# Interface changes in a minibinder against a Bacillales acid sugar phosphatase

The target was an acid sugar phosphatase from Bacillales.

Target sequence: MEDLYAYDAYCFDLDGTIYVGQMRLPGVNRFISSLRSRGKRLLFLTNTPVLTKEDCYKRLLSLGISCQPDEILTAGYVSGMYFAEHAPDAKVLVVGEEALRRELRTIGIEITEDPYQSTHVLVGMDRKFHYDKLHLAAKAVRHGAALLATNPDNSCPVPGDVIPDTGALLSSIEAASQQKVSVVIGKPSRYYAEKALQLLDVDSSRCLMIGDRLETDILFGQQNGMKTALVLTGISSREDIGKTDIVPDYIWPSLNECIMEQQDHSKTSNVLQVEKA

Starting binder sequence: DDDDYDDYDEFILRFMTREQLADYALNAAAFMEEVYEEEGPNPSPEALESMRDLLEQIRRAARRF

Predicted structure:
């Protein structure tokens, strides 16, 4: 990258970019601090439906990353915003974990467990997903509920494995109900980008979207007019780039290597300046 | 008790092999060294809690072996 600081705003995915589990990735704090010291605007974006905005905020603080609550968006929170704006009278049957229910309640969205009263079914990752949840969700959809998902991701990267995510559960509900999802909230959706850009309050062409997944993070940035950087610390590899139409503007082995290369260029320039003086 | 955040991380770690857990523990040590460089010998209560939780997760995962 010729100049890391060429942009006005920087959007970060969380898992695979900033941290893995409860462990901050190397050099992340140095990278973020260098941007903040230059007055850059930051936003942390995640498709995870299993953490609230507050959970993500607490995690970032516990990992030594200074942030403000309005610098964080989750797919669950944005799903609540979607209902508030487009269906304020919705009665939502949630397939998901308690964090997703809390996100909806915080915004004032009504939740129901009754498939006959549901106007919408919202699907998110659910590690306790089971047959009865599939049955009730499909029933609600067959009786007229609109089918929505917090994110499109089929799988979630974990240390040593890849586990099922929202997309896998959604596919099972689509099969059982014979209906397709009508709205997917998270990246790469335009709705998610609109909410992100409203918080950043800069032109999208002045934003760099940094993430580890081609189909969500990079596509998200490209479809919404942002520049893009793929980090190789998460899901997508260099080999994956050749298999899709999704070509990032930058490819970084890690945030640590990116910031170290930027600093090495500064040291080289300083040495040359001393010699000329 | 409403720490779904910790339950999520523990769920993730339960499937690690012994070798993967060892690598994770080494990376955790590196993370703790970065915190020490940044905050010194008296880290914030939040950093201390994070490090304690991480060590407890590793300890629980290691008991599988």
């Amino acid at each position: 990258m010729e100049d890391l600081y060429a942009y006005d705003a920087y959007c970060f995915d969380l898992d695979g970019t900033i941290y893995v589990g409860q462990m901050r990735l190397p050099g992340v704090n140095r990278f973020i601090s260098s941007l903040r010291s230059r007055g850059k605007r930051l936003l942390f974006l995640t498709n995870t439906p299993v953490l609230t905005k507050e959970d993500c905020y607490k995690r970032l603080l516990s990992l030594g990353i200074s942030c403000q609550p309005d610098e964080i968006l989750t797919a669950g929170y944005v799903s609540g915003m979607y209902f508030a704006e487009h269906a304020p009278d919705a009665k939502v049957l949630v397939v998901g974990e308690e964090a997703l229910r809390r996100e909806l309640r915080t915004i004032g969205i009504e939740i129901t467990e009754d498939p006959y009263q549901s106007t919408h079914v919202l699907v998110g990752m659910d590690r306790k997903f089971h047959y009865d949840k599939l049955h009730l969700a499909a029933k609600a959809v067959r009786h007229g509920a609109a089918l929505l998902a917090t994110n499109p991701d089929n799988s979630c990267p974990v240390p040593g494995d890849v586990i099922p995510d929202t997309g896998a559960l959604l596919s099972s509900i689509e099969a059982a109900s014979q209906q397709k999802v009508s709205v997917v909230i998270g990246k790469p959706s335009r709705y998610y980008a609109e909410k992100a850009l409203q918080l950043l309050d800069v032109d999208s062409s002045r934003c760099l979207m940094i993430g580890d997944r081609l189909e969500t993070d990079i596509l998200f940035g490209q479809q919404n007019g942002m520049k893009t950087a793929l980090v190789l610390t998460g899901i997508s590899s260099r080999e994956d780039i050749g298999k899709t139409d999704i070509v990032p503007d930058y490819i970084w082995p890690s945030l640590n290597e990116c910031i170290m290369e930027q600093q090495d260029h500064s040291k080289t320039s300083n040495v040359l300046q001393v010699e000329k003086a | 008790d409403d720490d779904d955040y910790d339950d999520y991380d523990e769920f993730i770690l339960r499937f690690m092999t012994r070798e993967q857990l060892a690598d994770y523990a080494l990376n955790a040590a590196a993370f703790m060294e970065e915190v020490y460089e940044e905050e010194g010998p008296n880290p914030s209560p939040e950093a201390l809690e994070s490090m304690r939780d991480l060590l407890e997760q590793i300890r629980r995962a290691a008991r599988r072996f």

Nothing was measured at the bench, and all structures and effects on binding are computational predictions.

## The N-terminal loop and first helix

The first mutant, D to N at binder position 6, left predicted affinity about the same. Both side chains only grazed target Q22, which suggested that the charge mattered little here. The starting design remained the current lead.

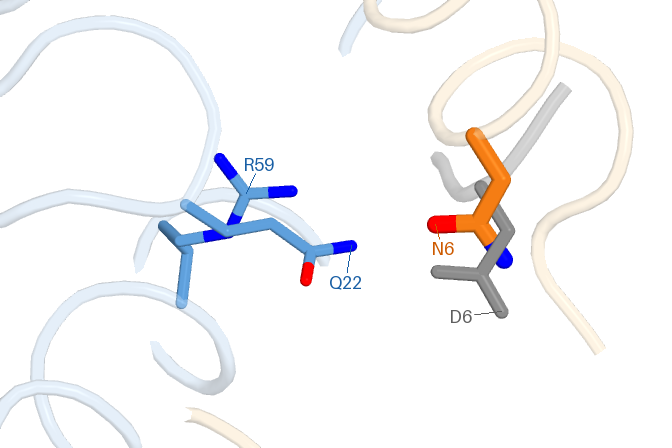
D to N at position 6 with target Q22 and R59, showing the old side chain in gray, the new one in orange and target residues in blue. Dashes in these pictures mark polar contacts in a single prediction; the text counts only contacts that most of the models share.

Changing F to L at position 15 was predicted to improve binding greatly. The phenylalanine, in the first helix, had hardly reached target D161, whereas the leucine settled against it. The binder's N-terminal loop also gained a salt bridge from D3 to target R101, and hydrogen bonds from the D4 backbone to target K128 and from Y5 to target D126, although binder D9 lost its packing against target Q22. The smaller side chain may have let this end of the binder seat more closely. This mutant became the current lead.

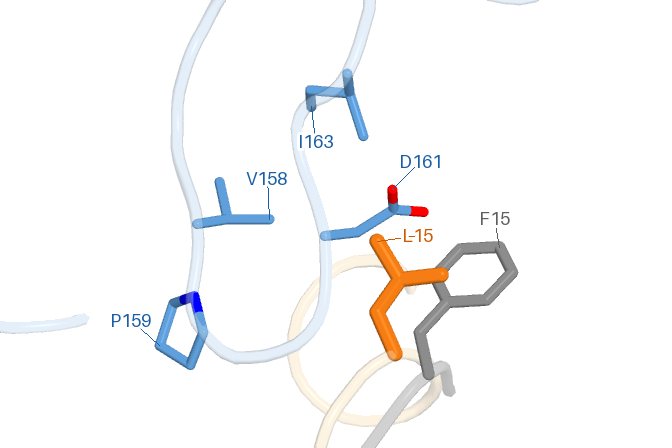
F to L at position 15, with target V158, P159, D161 and I163.

With D to S at position 9 and L to R at position 15, predicted affinity fell sharply. In the current lead, D9 lay against target G21 and formed a salt bridge with target R59, while L15 met target D161. The mutant could not be placed reliably, so its contacts were unknown. Losing the salt bridge or crowding in a long arginine could each have been responsible.

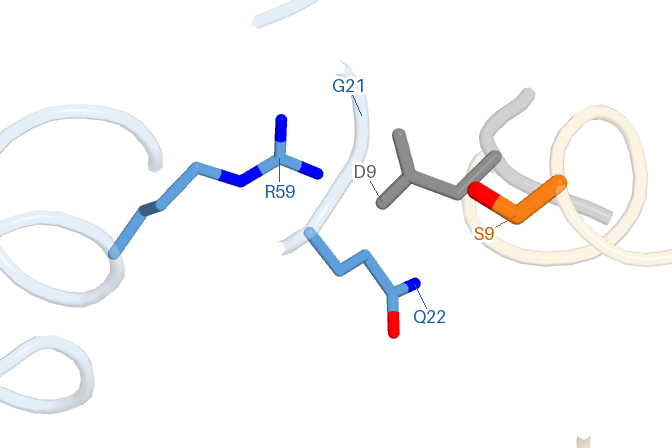
D to S at position 9, with target G21, Q22 and R59.

A mutant combining D to N at position 6 with D to N at position 9 scored below the current lead. N9 rested against target Q22 but could not keep the salt bridge to R59, and position 6 lost its backbone hydrogen bond to target R127. The binder moved, giving up its loop's bonds to target R101 and K128. Since the change at position 6 had been neutral in the starting design, the lost charge at position 9 was the likelier cause.

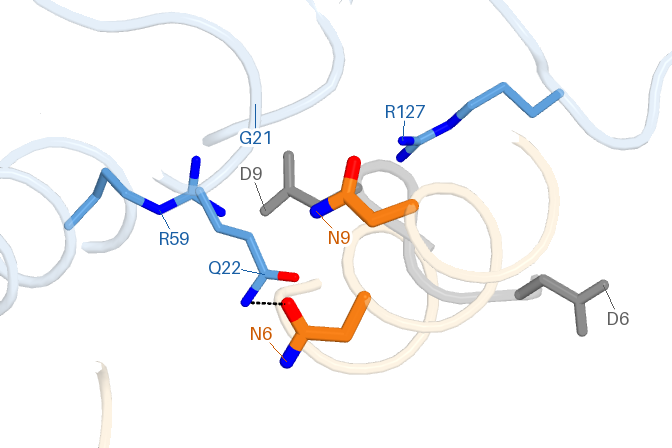
D to N at positions 6 and 9, with target G21, Q22, R59 and R127.

The change of D to S at position 3 made no appreciable difference to predicted binding. The aspartate had paired with target R101 but also sat near the negatively charged target E98, and the serine made no lasting contact. An attraction and a repulsion may have been removed together. The current lead kept D3.

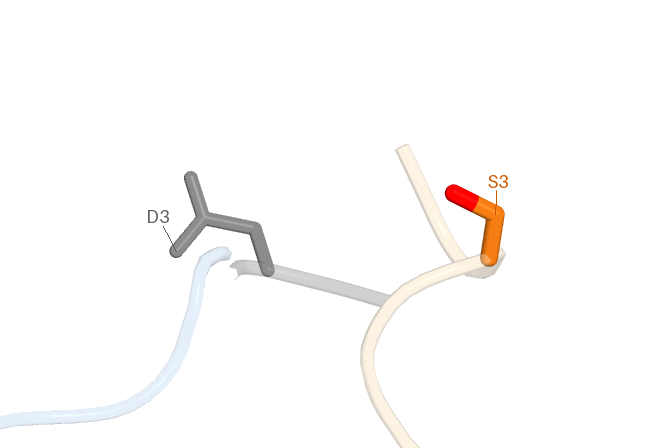
D to S at position 3, with the old binder laid onto the new pose and no target residue near enough to draw.

## The second helix and the loop before it

Together, N to M at position 27 and A to V at position 47 were predicted to stabilize the complex. Like the asparagine, M27 lay against target M23, but it offered a nonpolar partner that probably suited a methionine better. In the third helix, V47 brushed target residues L61 to G64, where the alanine had made no consistent contact. Binder Q57 gained a hydrogen bond to target Q22, while the salt bridge from binder D3 disappeared. Neither change was tested alone, and both passed into the current lead.

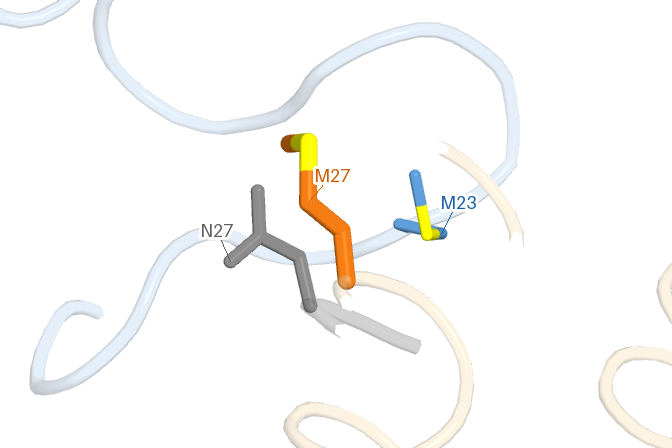
N to M at position 27, with target M23.

The mutant carrying Q to M at position 20 and Y to E at position 24 was a far poorer predicted binder. Q20 had only skimmed target P159 and G160, whereas Y24 had covered target V20 and M23. No dependable arrangement emerged for the mutant. A carboxylate facing that nonpolar patch was a plausible cause, although a contribution from position 20 could not be excluded.

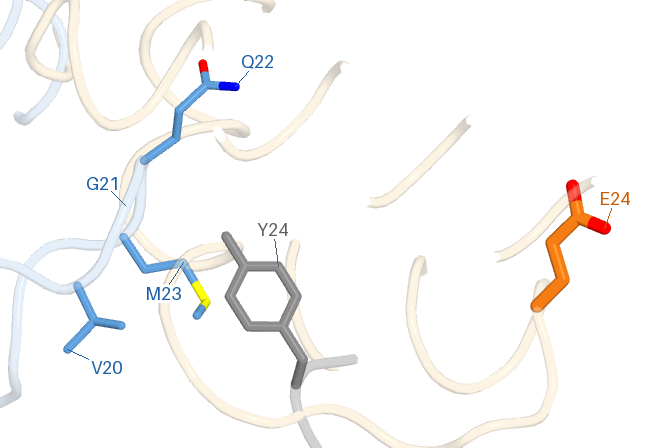
Y to E at position 24, with the mutant laid onto the earlier design's pose beside target V20, G21, Q22 and M23.

Pairing Y to D at position 24 with E to Q at position 39 was predicted to impair binding severely. D24 still touched target M23 but no longer reached V20, and Q39 made a glancing contact with target G64 that the glutamate had lacked. Farther away, binder Y5 lost its hydrogen bonds to target D126 and K133. Both mutants with an acid at position 24 thus pointed to a preference for a large, uncharged side chain, though neither isolated it.

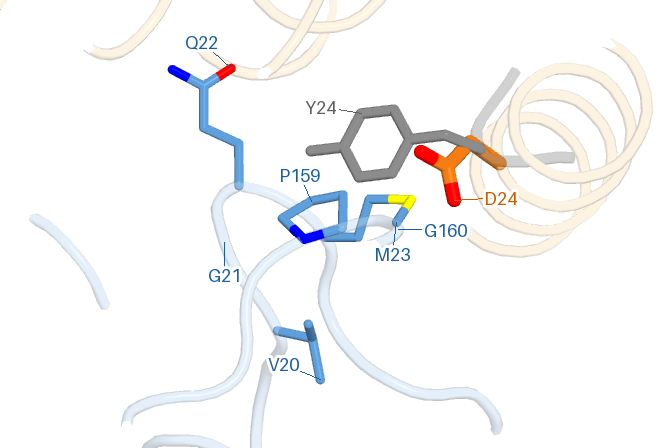
Y to D at position 24, with target V20 to M23, P159 and G160.

Predicted affinity dropped steeply when I to Y at position 12 was combined with F to K at position 31. I12 had contacted target V158, and F31 had nestled among target M23, R24 and L63. The mutant's placement was too uncertain to assign contacts. Tyrosine may have been too bulky for the first site, and lysine would have brought a positive charge to a largely nonpolar site beside an arginine.

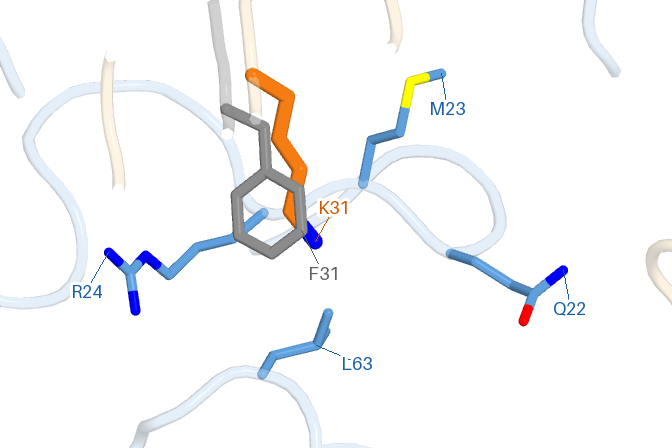
F to K at position 31, with target Q22, M23, R24 and L63.

The single change of M to T at position 16, in the loop between the first two helices, was predicted to destabilize the complex. Methionine had reached target P159, but the shorter threonine held no stable contact. The binder repositioned, and its Y5 lost the hydrogen bonds to target D126 and K133. The long side chain therefore seemed to help keep the binder in register, and M16 was retained.

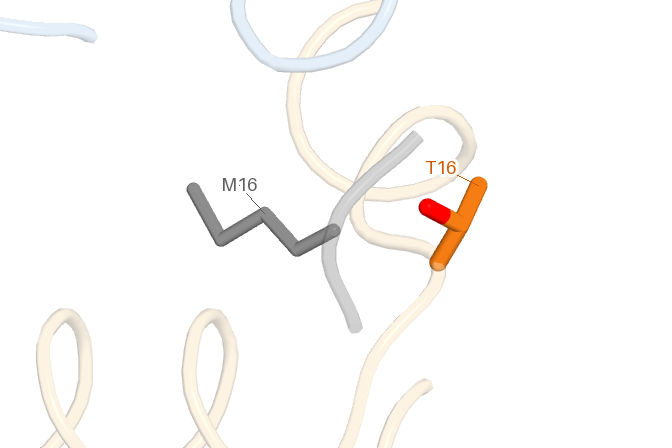
M to T at position 16, with the old binder laid onto the new pose and no target residue close enough to show.

Introducing F to P at position 31 and E to D at position 34 gave a mutant that scored far below the current lead. Proline lost the ring's contacts with target M23, R24 and L63, and may also have distorted the helix. E34 had formed a salt bridge with target R24, leaned on P26 and hydrogen-bonded to the G27 backbone, whereas the shorter D34 only grazed R24 and P26. New salt bridges from binder E37 and E39 to target R30 and R24, respectively, did not make up the difference.

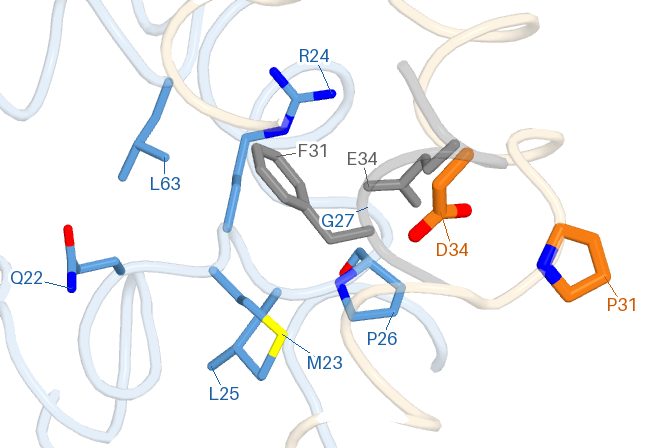
F to P at position 31 and E to D at position 34, with target Q22 to G27 and L63.

## The shared face of the second and third helices

In the third helix, S to V at position 50 produced a poorer predicted binder. Both residues sat against target S62, so the contacts did not explain the result. A branched, nonpolar side chain may have fitted less well in a helix beside this polar residue.

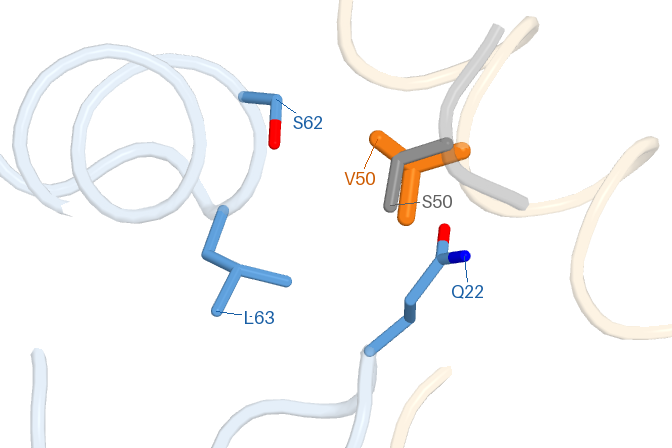
S to V at position 50, with target Q22, S62 and L63.

On its own, F to D at position 31 was predicted to destabilize the complex strongly. The aspartate stayed against target R24 and gained a hydrogen bond to its backbone, but lost target M23 and L63. This isolated change suggested that covering those nonpolar side chains was worth much more than an added polar bond.

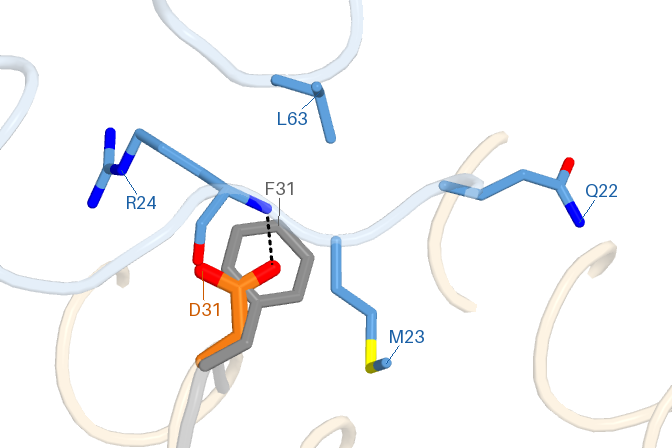
F to D at position 31, with target Q22, M23, R24 and L63.

After L to A at position 54, predicted affinity rose. The leucine had made only marginal contact with target Q22 and M23, whereas the alanine fitted against Q22, and binder Y24 gained a hydrogen bond to that same glutamine. Removing bulk from the third helix probably gave Q22 room to settle. The change was carried into the current lead.

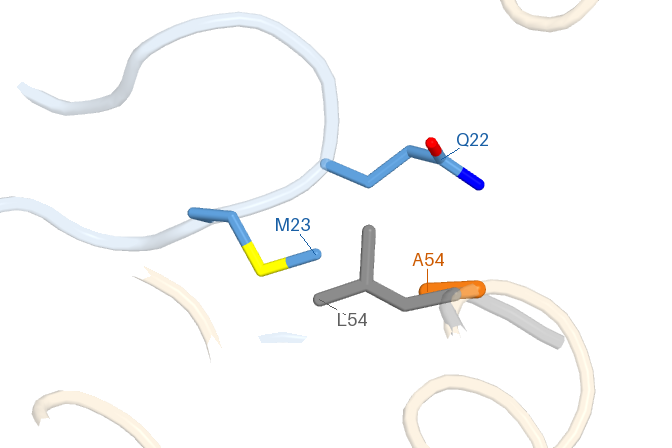
L to A at position 54, with target Q22 and M23.

## Aromatic sites on the first and second helices

The mutant with F to W at position 11 scored about level with the current lead. Either ring lay against target R127 and I163, so the site apparently accepted a larger aromatic without rewarding it. F11 was kept.

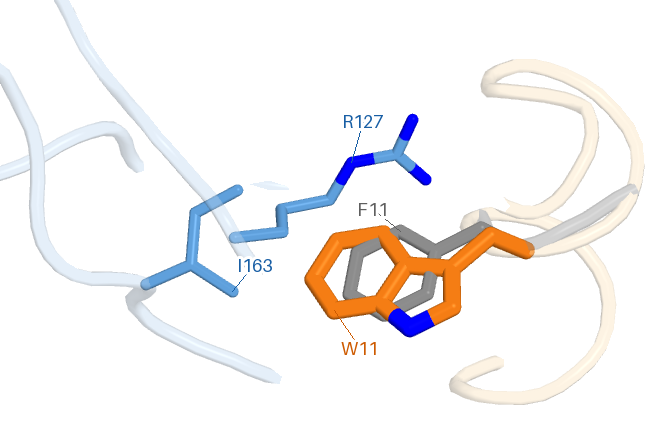
F to W at position 11, with target R127 and I163.

Combining A to W at position 28 with F to Y at position 31 was predicted to impair binding. Position 28 still touched target M23, and position 31 still met target M23, R24 and L63, leaving no clear explanation in the contacts. Crowding by the tryptophan or partial burial of the tyrosine hydroxyl were both possible. Neither change was adopted.

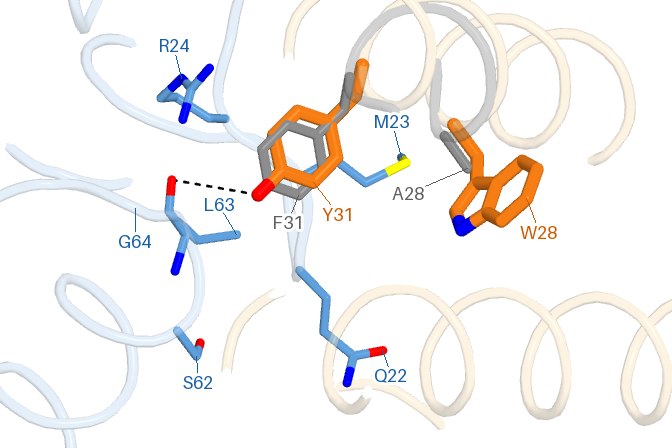
A to W at position 28 and F to Y at position 31, with target Q22 to R24 and S62 to G64.

## The interface as a whole

The best design carried F to L at position 15, N to M at position 27, A to V at position 47 and L to A at position 54. It was a far better predicted binder than the starting design, and its interface was modelled with confidence.

Final binder sequence: DDDDYDDYDEFILRLMTREQLADYALMAAAFMEEVYEEEGPNPSPEVLESMRDALEQIRRAARRF

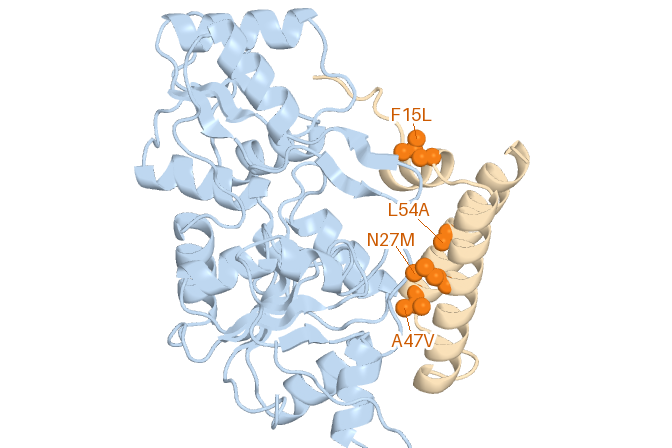
The whole final complex, with the target in pale blue, the binder in pale orange and side chains that differ from the start as orange spheres.

The predictions favored nonpolar cover for target V20, M23 and L63, supplied by binder Y24, M27, A28 and F31. Around this patch, small side chains suited binder positions 50 and 54, binder Y24 and Q57 hydrogen-bonded to target Q22, and binder E34 and E38 paired with target R24. Along target V158 to I163, the favored binder offered an aromatic ring at position 11, isoleucine at 12, leucine rather than phenylalanine at 15 and a long methionine at 16. An acid at position 9 met target R59. Binder Y5 and Y8 engaged the target loop around D126 to K128, although neither was varied.

The clearest things to avoid, according to the predictions, were an acid in place of the ring at position 31, a short threonine at 16 and a valine at 50. Paired changes also argued, less directly, against acids at 24, lysine or proline at 31, and loss of the negative charge at 9.